Variants of a minibinder against a Patescibacteria DUF86 domain-containing protein

The binder covers a patch of helices and adjoining loops on a DUF86 domain-containing protein from the Patescibacteria group. Hydrophobic and amide side chains occupy the middle of the patch, with charged residues around them. All structures and outcomes here are computed, and none is measured.

Target sequence: MSIPSFNPKKNYLVYITDIIEAIDLIDIYCKGVSEERFSQDIQLQDSVIRRFQIIGEAAGHIPDELRKEFPNIPWKKIVAQRNLIIHDYATVRSGEVWMVIQKDLPVLKPQLIVVKEYLQKQ

Starting binder, 89 residues: SSPMLDALAEASEVVFEGAEPGRTEEEQLERLLRMPAVQRFLRRTGVTEEEFKAEVRAQRRRFPEYPDVGIAAYQAIFIFARRARRRAQ

The binder's fifth helix lies across target Val79, Ala80, Asn83 and Leu84, with further contacts from its first and fourth helices and a loop. Each design is compared with its parent, the best sequence so far. Mutations always refer to the binder.

Design 1 is Leu5→Tyr + Glu55→Asp + Gln59→Val. Leu5, in the first helix, rests against target Met99, while the two fourth-helix residues make no consistent target contact. Introduced into this binder, the set is a predicted setback for binding. No reliable complex emerges. Tyrosine may fit poorly beside Met99, or the other mutations may weaken their helix.

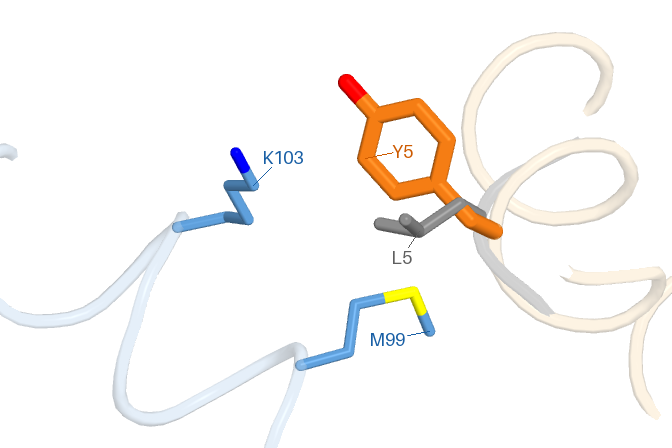
Leu5→Tyr is overlaid on the parent's pose, with the old side chain gray, the new one orange, and target Met99 and Lys103 blue. These views use one predicted model apiece and draw its polar contacts as dashes; a bond that most other predictions lack is treated as absent in the text.

Design 2 is Phe63→Glu + Ile71→Glu + Ile79→Met. Loop residue Phe63 touches target Asn83. In the fifth helix, Ile71 covers target Lys76, Val79 and Ala80, and Ile79 meets target Leu84. For binding to the target, the combination is predicted to be harmful. The binder's placement becomes uncertain, plausibly because carboxylates are costly to bury where hydrophobic side chains sat.

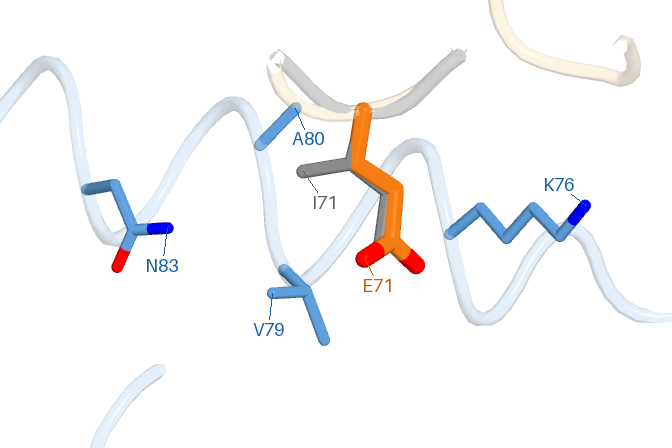
Ile71→Glu is overlaid on the parent's pose near target Lys76, Val79 and Ala80.

Design 3 is Phe63→His + Tyr74→Leu + Arg82→Thr. Phe63 touches target Asn83, while fifth-helix Tyr74 lies against target Lys77, Ala80, Gln81 and Leu84 and hydrogen-bonds to Gln81. Farther along, binder Arg82 bonds to the backbone of target Leu84 and forms a salt bridge with Glu96. Looking at these mutations, the computed binding verdict is unfavorable. There is no dependable pose to inspect, but three smaller side chains probably leave gaps in the interface.

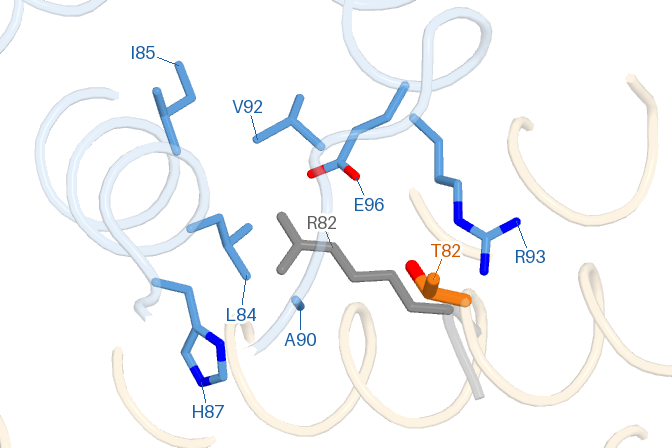
Arg82→Thr is overlaid on the parent's pose near target Leu84, Arg93 and Glu96.

Design 4 is Val15→Gln + Tyr74→Glu. First-helix Val15 touches target Lys76, and Tyr74 spans target Lys77, Ala80, Gln81 and Leu84. With the pair introduced, predicted affinity for the target falls. The binding arrangement is unresolved. Any attraction between glutamate and the target's lysines apparently fails to replace the lost packing.

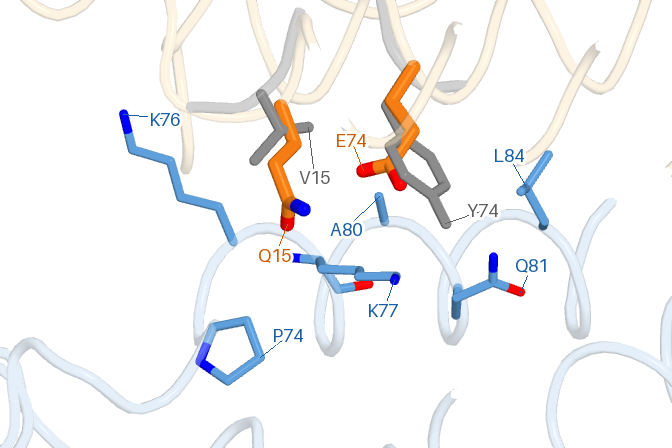
Val15→Gln + Tyr74→Glu is overlaid on the parent's pose near target Lys76, Lys77 and Gln81.

Design 5 is Leu5→Arg + Arg82→Phe. Leu5 contacts target Met99, and Arg82 bonds to target Glu96 and the Leu84 backbone. The sequence containing both mutations is predicted to bind more tightly and becomes the parent. Arg5 has no consistent partner, while Phe82 settles against target Ala90, Thr91 and Arg93. Binder Arg86 also no longer sits close to the like charge of target Arg93. An uncharged side chain probably suits this target loop, although neither mutation is tested alone.

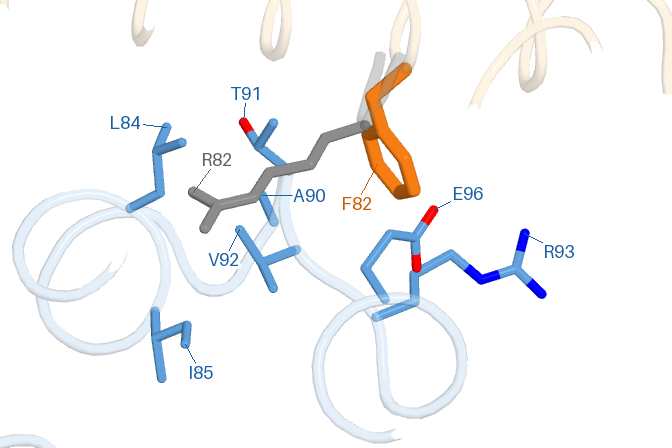
Arg82→Phe is shown with target Ala90, Thr91, Arg93 and Glu96.

Design 6 is Gln75→Gly + Arg86→Ile, both in the fifth helix. Gln75 nestles among target Ala80, Asn83 and Leu84 and hydrogen-bonds to Asn83, whereas Arg86 has no regular contact. The bottom line is much poorer predicted binding. The complex cannot be placed with confidence. Glycine is the likelier cause, since it removes a central side chain and tends to destabilize helices.

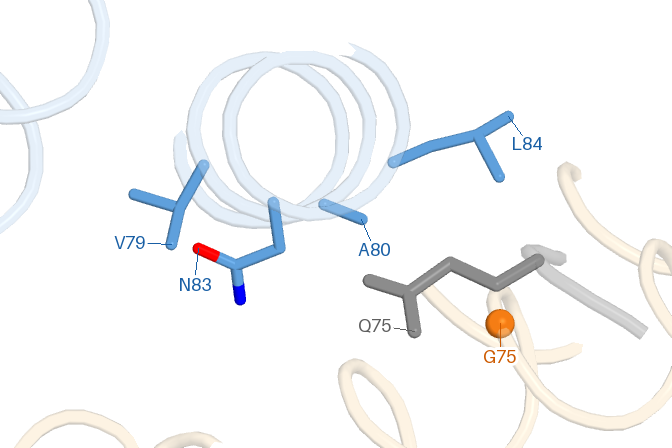
Gln75→Gly is shown with target Ala80, Asn83 and Leu84.

Design 7 is Arg5→Asn + Arg62→Gln + Phe78→Leu. Arg5 lacks a partner, but fourth-helix Arg62 bonds to the backbone of target His87 and pairs with Asp88. Fifth-helix Phe78 covers target Leu84, Val92 and Glu96. Introduced into the parent, these mutations are a large setback for modelled binding. No trustworthy pose results. Losing both a salt bridge and an aromatic surface could explain the drop.

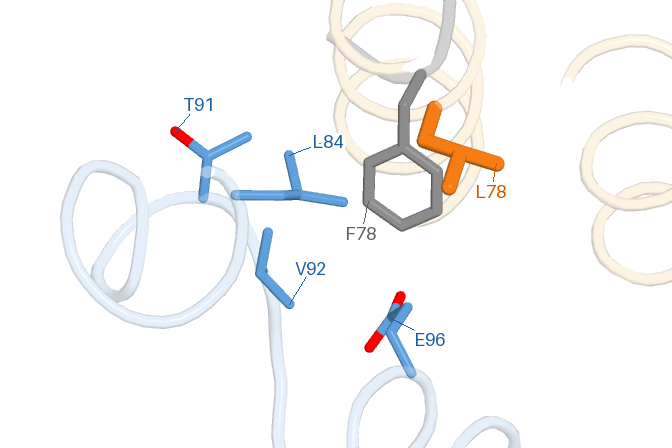
Phe78→Leu is shown with target Leu84, Val92 and Glu96.

Design 8 is Tyr66→Gln + Gln75→Lys + Ile79→Val. Loop residue Tyr66 touches target Val79, Gln75 bonds to target Asn83, and Ile79 meets target Leu84 and Thr91. For binding to the target, the set is expected to be very harmful. The new contacts are uncertain. Lysine may bury a charge at the center, while valine offers less packing surface than isoleucine.

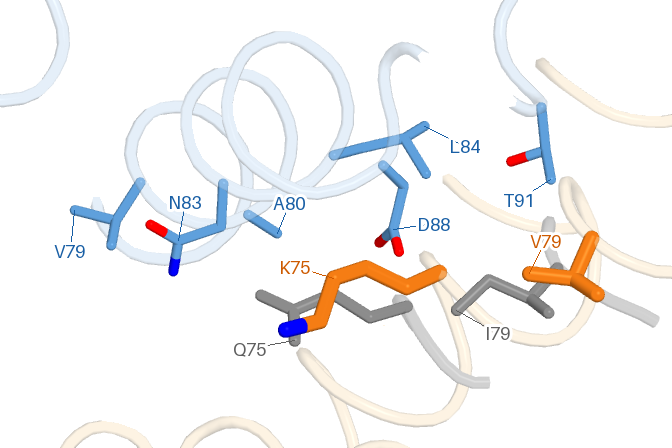
Gln75→Lys + Ile79→Val is shown with target Asn83, Leu84 and Thr91.

Design 9 is Tyr66→Thr + Ile71→Glu. Both old residues touch target Val79, and Ile71 also reaches target Lys76 and Ala80. Looking at this pair, the predicted verdict is unfavorable. Glu71 forms a salt bridge with Lys76 but gives up Val79 and Ala80, and Thr66 loses regular contact with the target. The new charge pair seems a poor trade for hydrophobic coverage.

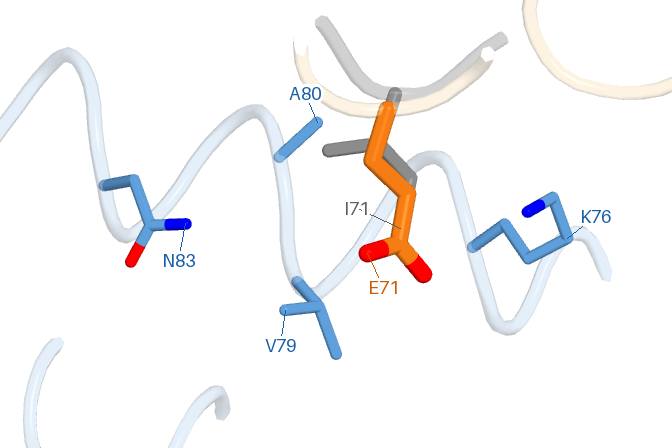
Ile71→Glu is shown with target Lys76, Val79 and Ala80.

Design 10 is Phe78→Trp + Phe80→Ile + Arg86→Glu, all in the fifth helix. Only Phe78 consistently touches the target, at Leu84, Val92 and Glu96. With these mutations introduced, computed affinity rises, and all three carry forward. Trp78 lies against Leu84 and Glu96, Glu86 forms a salt bridge with target Arg93, and Ile80 stays out of the interface. The larger ring and the complementary charge may both contribute.

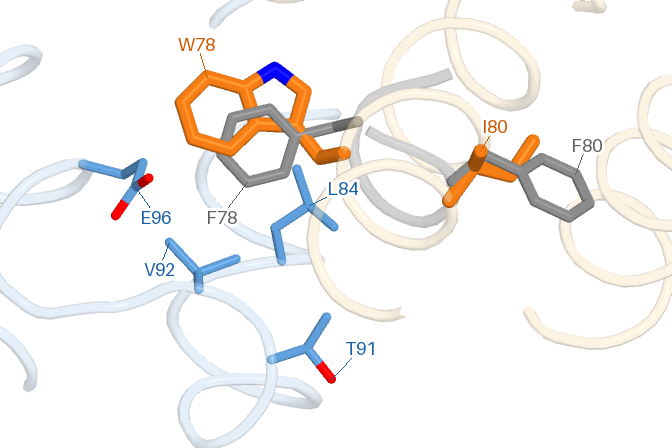
Phe78→Trp + Phe80→Ile is shown with target Leu84, Val92 and Glu96.

Design 11 is Glu13→Gln + Ile71→Lys + Gln75→Trp. First-helix Glu13 pairs with target Lys77, Ile71 covers target Lys76, Val79 and Ala80, and Gln75 bonds to target Asn83. This sequence is predicted to bind far more loosely. It has no convincing bound arrangement. The mutations remove a salt bridge, put a positive charge near Lys76 and probably crowd the center.

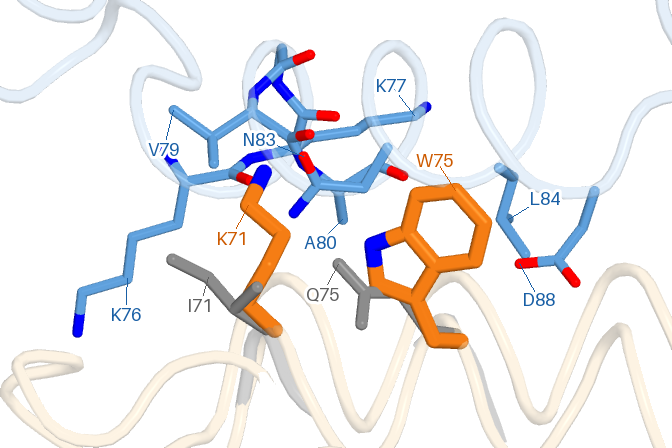
Ile71→Lys + Gln75→Trp is overlaid on the parent's pose near target Lys76, Ala80 and Asn83.

Design 12 is Gln75→Asn + Phe82→Tyr. Gln75 contacts target Ala80, Asn83 and Leu84, and Phe82 rests on target Thr91 and Arg93. The bottom line is poorer modelled binding. Asn75 bonds to the Ala80 backbone instead of Asn83 and loses glutamine's packing, while Tyr82 retains only Thr91. The shorter amide may lack the reach to fill this site.

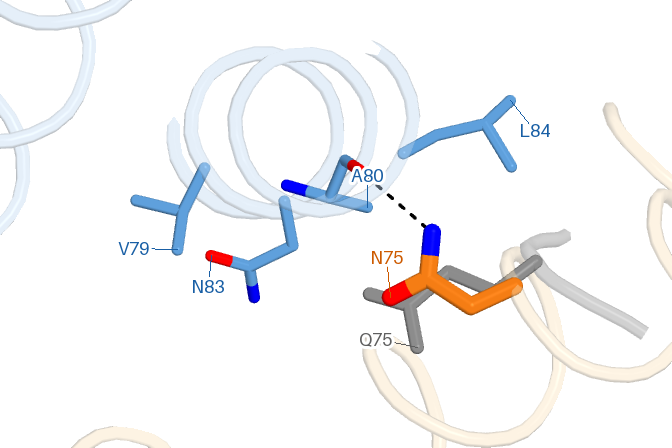
Gln75→Asn is shown with target Ala80, Asn83 and Leu84.

Design 13 is Tyr66→Asp + Phe82→Tyr + Glu86→Ala. Tyr66 touches target Val79, Phe82 meets target Thr91 and Arg93, and Glu86 pairs with that arginine. Introduced together, they are a roughly neutral change for predicted binding, and the parent stays. Asp66 keeps Val79 and adds a salt bridge to target Arg82 and a hydrogen bond to target Asn83. Tyr82 retains the ring's contacts and bonds to the backbone of target Ala90. These gains may offset the lost Glu86 bridge. Since Tyr82 is tolerated here, Asn75 looks the likelier liability in design 12.

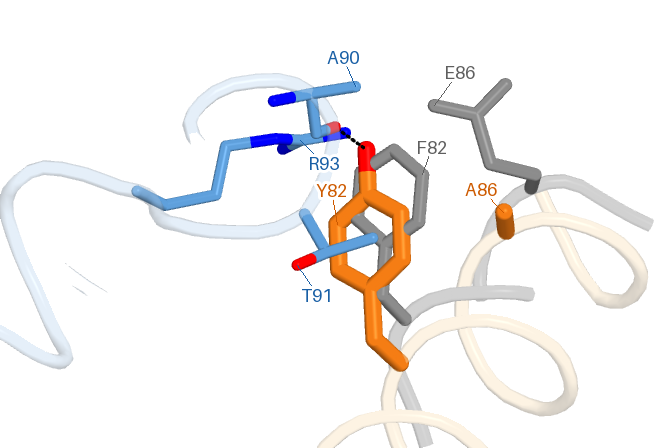
Phe82→Tyr + Glu86→Ala is shown with target Ala90, Thr91 and Arg93.

Design 14 is Arg62→Ser + Gln75→Ile + Trp78→His. Arg62 holds target His87 and Asp88, Gln75 bonds to target Asn83, and Trp78 covers target Leu84 and Glu96. For binding, the combination is predicted to be very harmful. Ser62 makes no lasting contact, and Ile75 and His78 each retain only Leu84. Weakening three anchors at once probably accounts for the size of the loss.

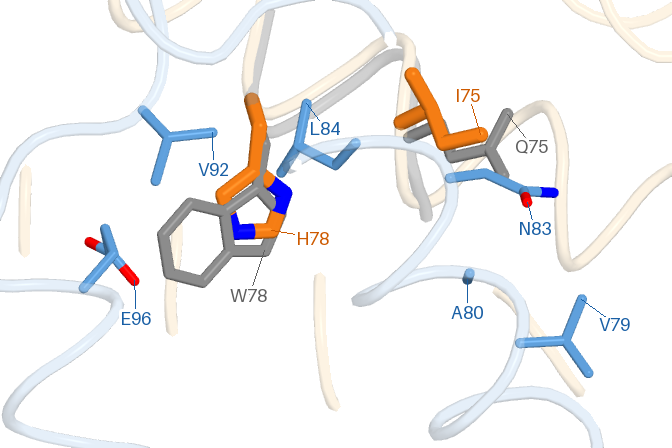
Gln75→Ile + Trp78→His is shown with target Asn83, Leu84 and Glu96.

Design 15 is Phe82→Met + Arg85→Gln. Phe82 lies against target Thr91 and Arg93. Fifth-helix Arg85 pairs with target Glu96 but also sits near the positive Arg93. Looking at these mutations, the computed verdict is favorable, and this design becomes the parent. Met82 fits against target Thr91, Val92 and Glu96, while Gln85 only grazes Glu96. Elsewhere, binder Ser12 gains a hydrogen bond to target Lys77. Flexible packing and relief of charge repulsion may together outweigh the lost salt bridge.

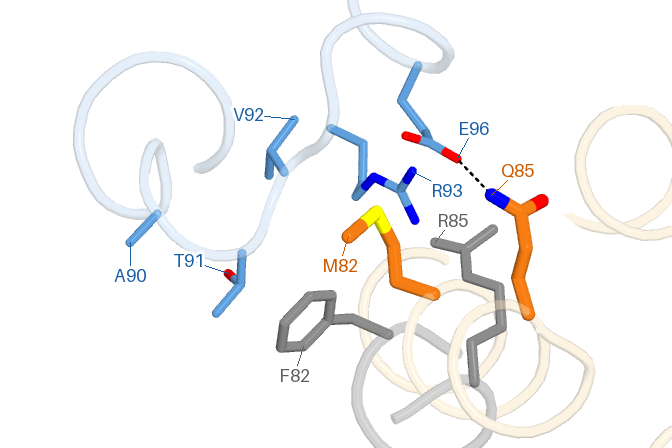
Phe82→Met + Arg85→Gln is shown with target Thr91, Val92, Arg93 and Glu96.

Design 16 is Ile71→Leu + Tyr74→Arg. Ile71 covers target Lys76, Val79 and Ala80, and Tyr74 contacts target Lys77, Ala80 and Gln81. With the pair introduced, predicted affinity falls sharply. No well-defined complex remains. Arginine may be repelled by the target's lysines, and leucine's different branching may also fit less well.

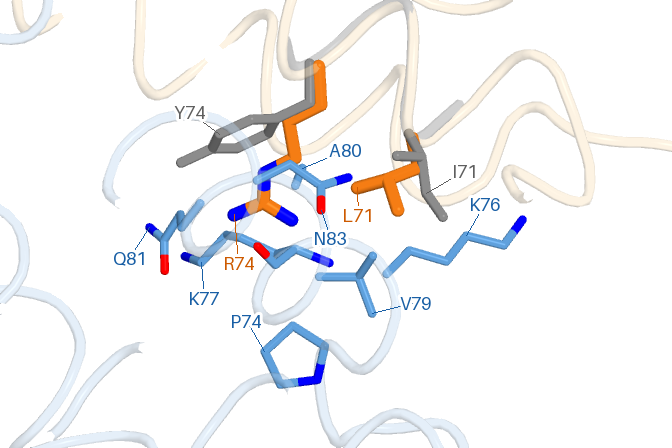
Ile71→Leu + Tyr74→Arg is overlaid on the parent's pose near target Lys76, Lys77, Ala80 and Gln81.

Design 17 is Asp68→Gly + Ile79→Tyr + Glu86→Asp. Loop residue Asp68 forms a salt bridge with target Lys76, Ile79 meets target Leu84, and Glu86 just brushes target Thr91 and Arg93. The sequence is expected to bind far more loosely. Its position on the target is unclear. Glycine cannot keep the salt bridge, and tyrosine may be too bulky beside Leu84.

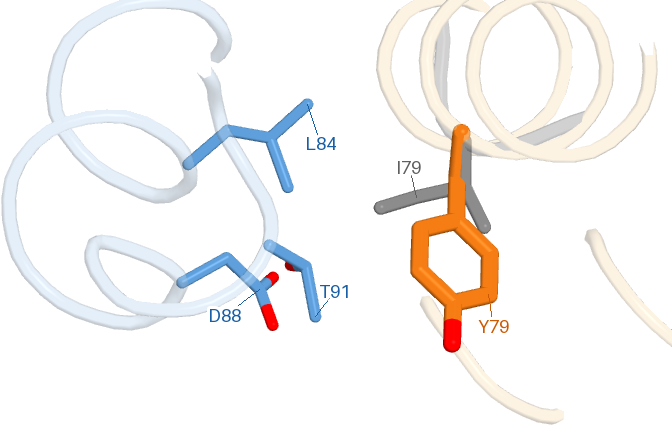
Ile79→Tyr is overlaid on the parent's pose near target Leu84, Asp88 and Thr91.

Design 15 ranks best overall, with predicted binding far better than the start. Relative to that sequence, it carries Leu5→Arg + Phe78→Trp + Phe80→Ile + Arg82→Met + Arg85→Gln + Arg86→Glu.

Final binder: SSPMRDALAEASEVVFEGAEPGRTEEEQLERLLRMPAVQRFLRRTGVTEEEFKAEVRAQRRRFPEYPDVGIAAYQAIWIIAMRAQERAQ

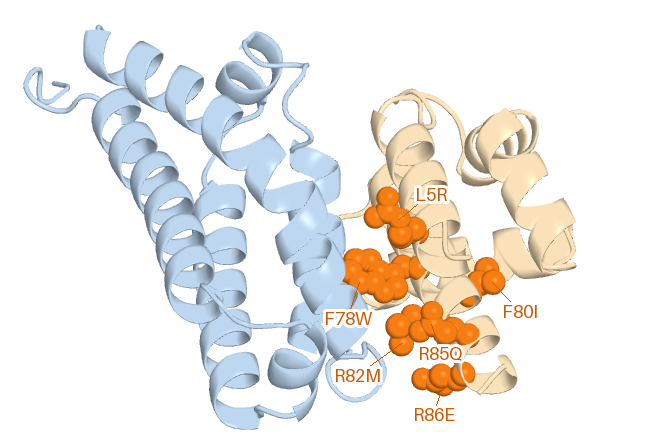
The final complex shows the target in pale blue and the binder in pale orange, with side chains that differ from the start as orange spheres.

The predictions favor a binder whose fifth helix closely covers target Val79, Ala80 and Leu84. That means isoleucines at binder positions 71 and 79, Tyr74 to pack and bond with target Gln81, Gln75 to reach target Asn83, and a large aromatic ring at 78. Binder position 82 does best with a sizeable hydrophobic side chain such as methionine, and neutral or acidic residues at 85 and 86 appear to suit target Arg93. Around this core, the best design keeps Phe63 against target Asn83 and the salt bridges from Arg62 to target Asp88 and from Asp68 to target Lys76.

The predictions disfavor charge at binder positions 71 and 74, every tested replacement of Gln75, smaller side chains at 78, and shorter, uncharged ones at 62. Because the mutations come in groups, each of these preferences remains an inference.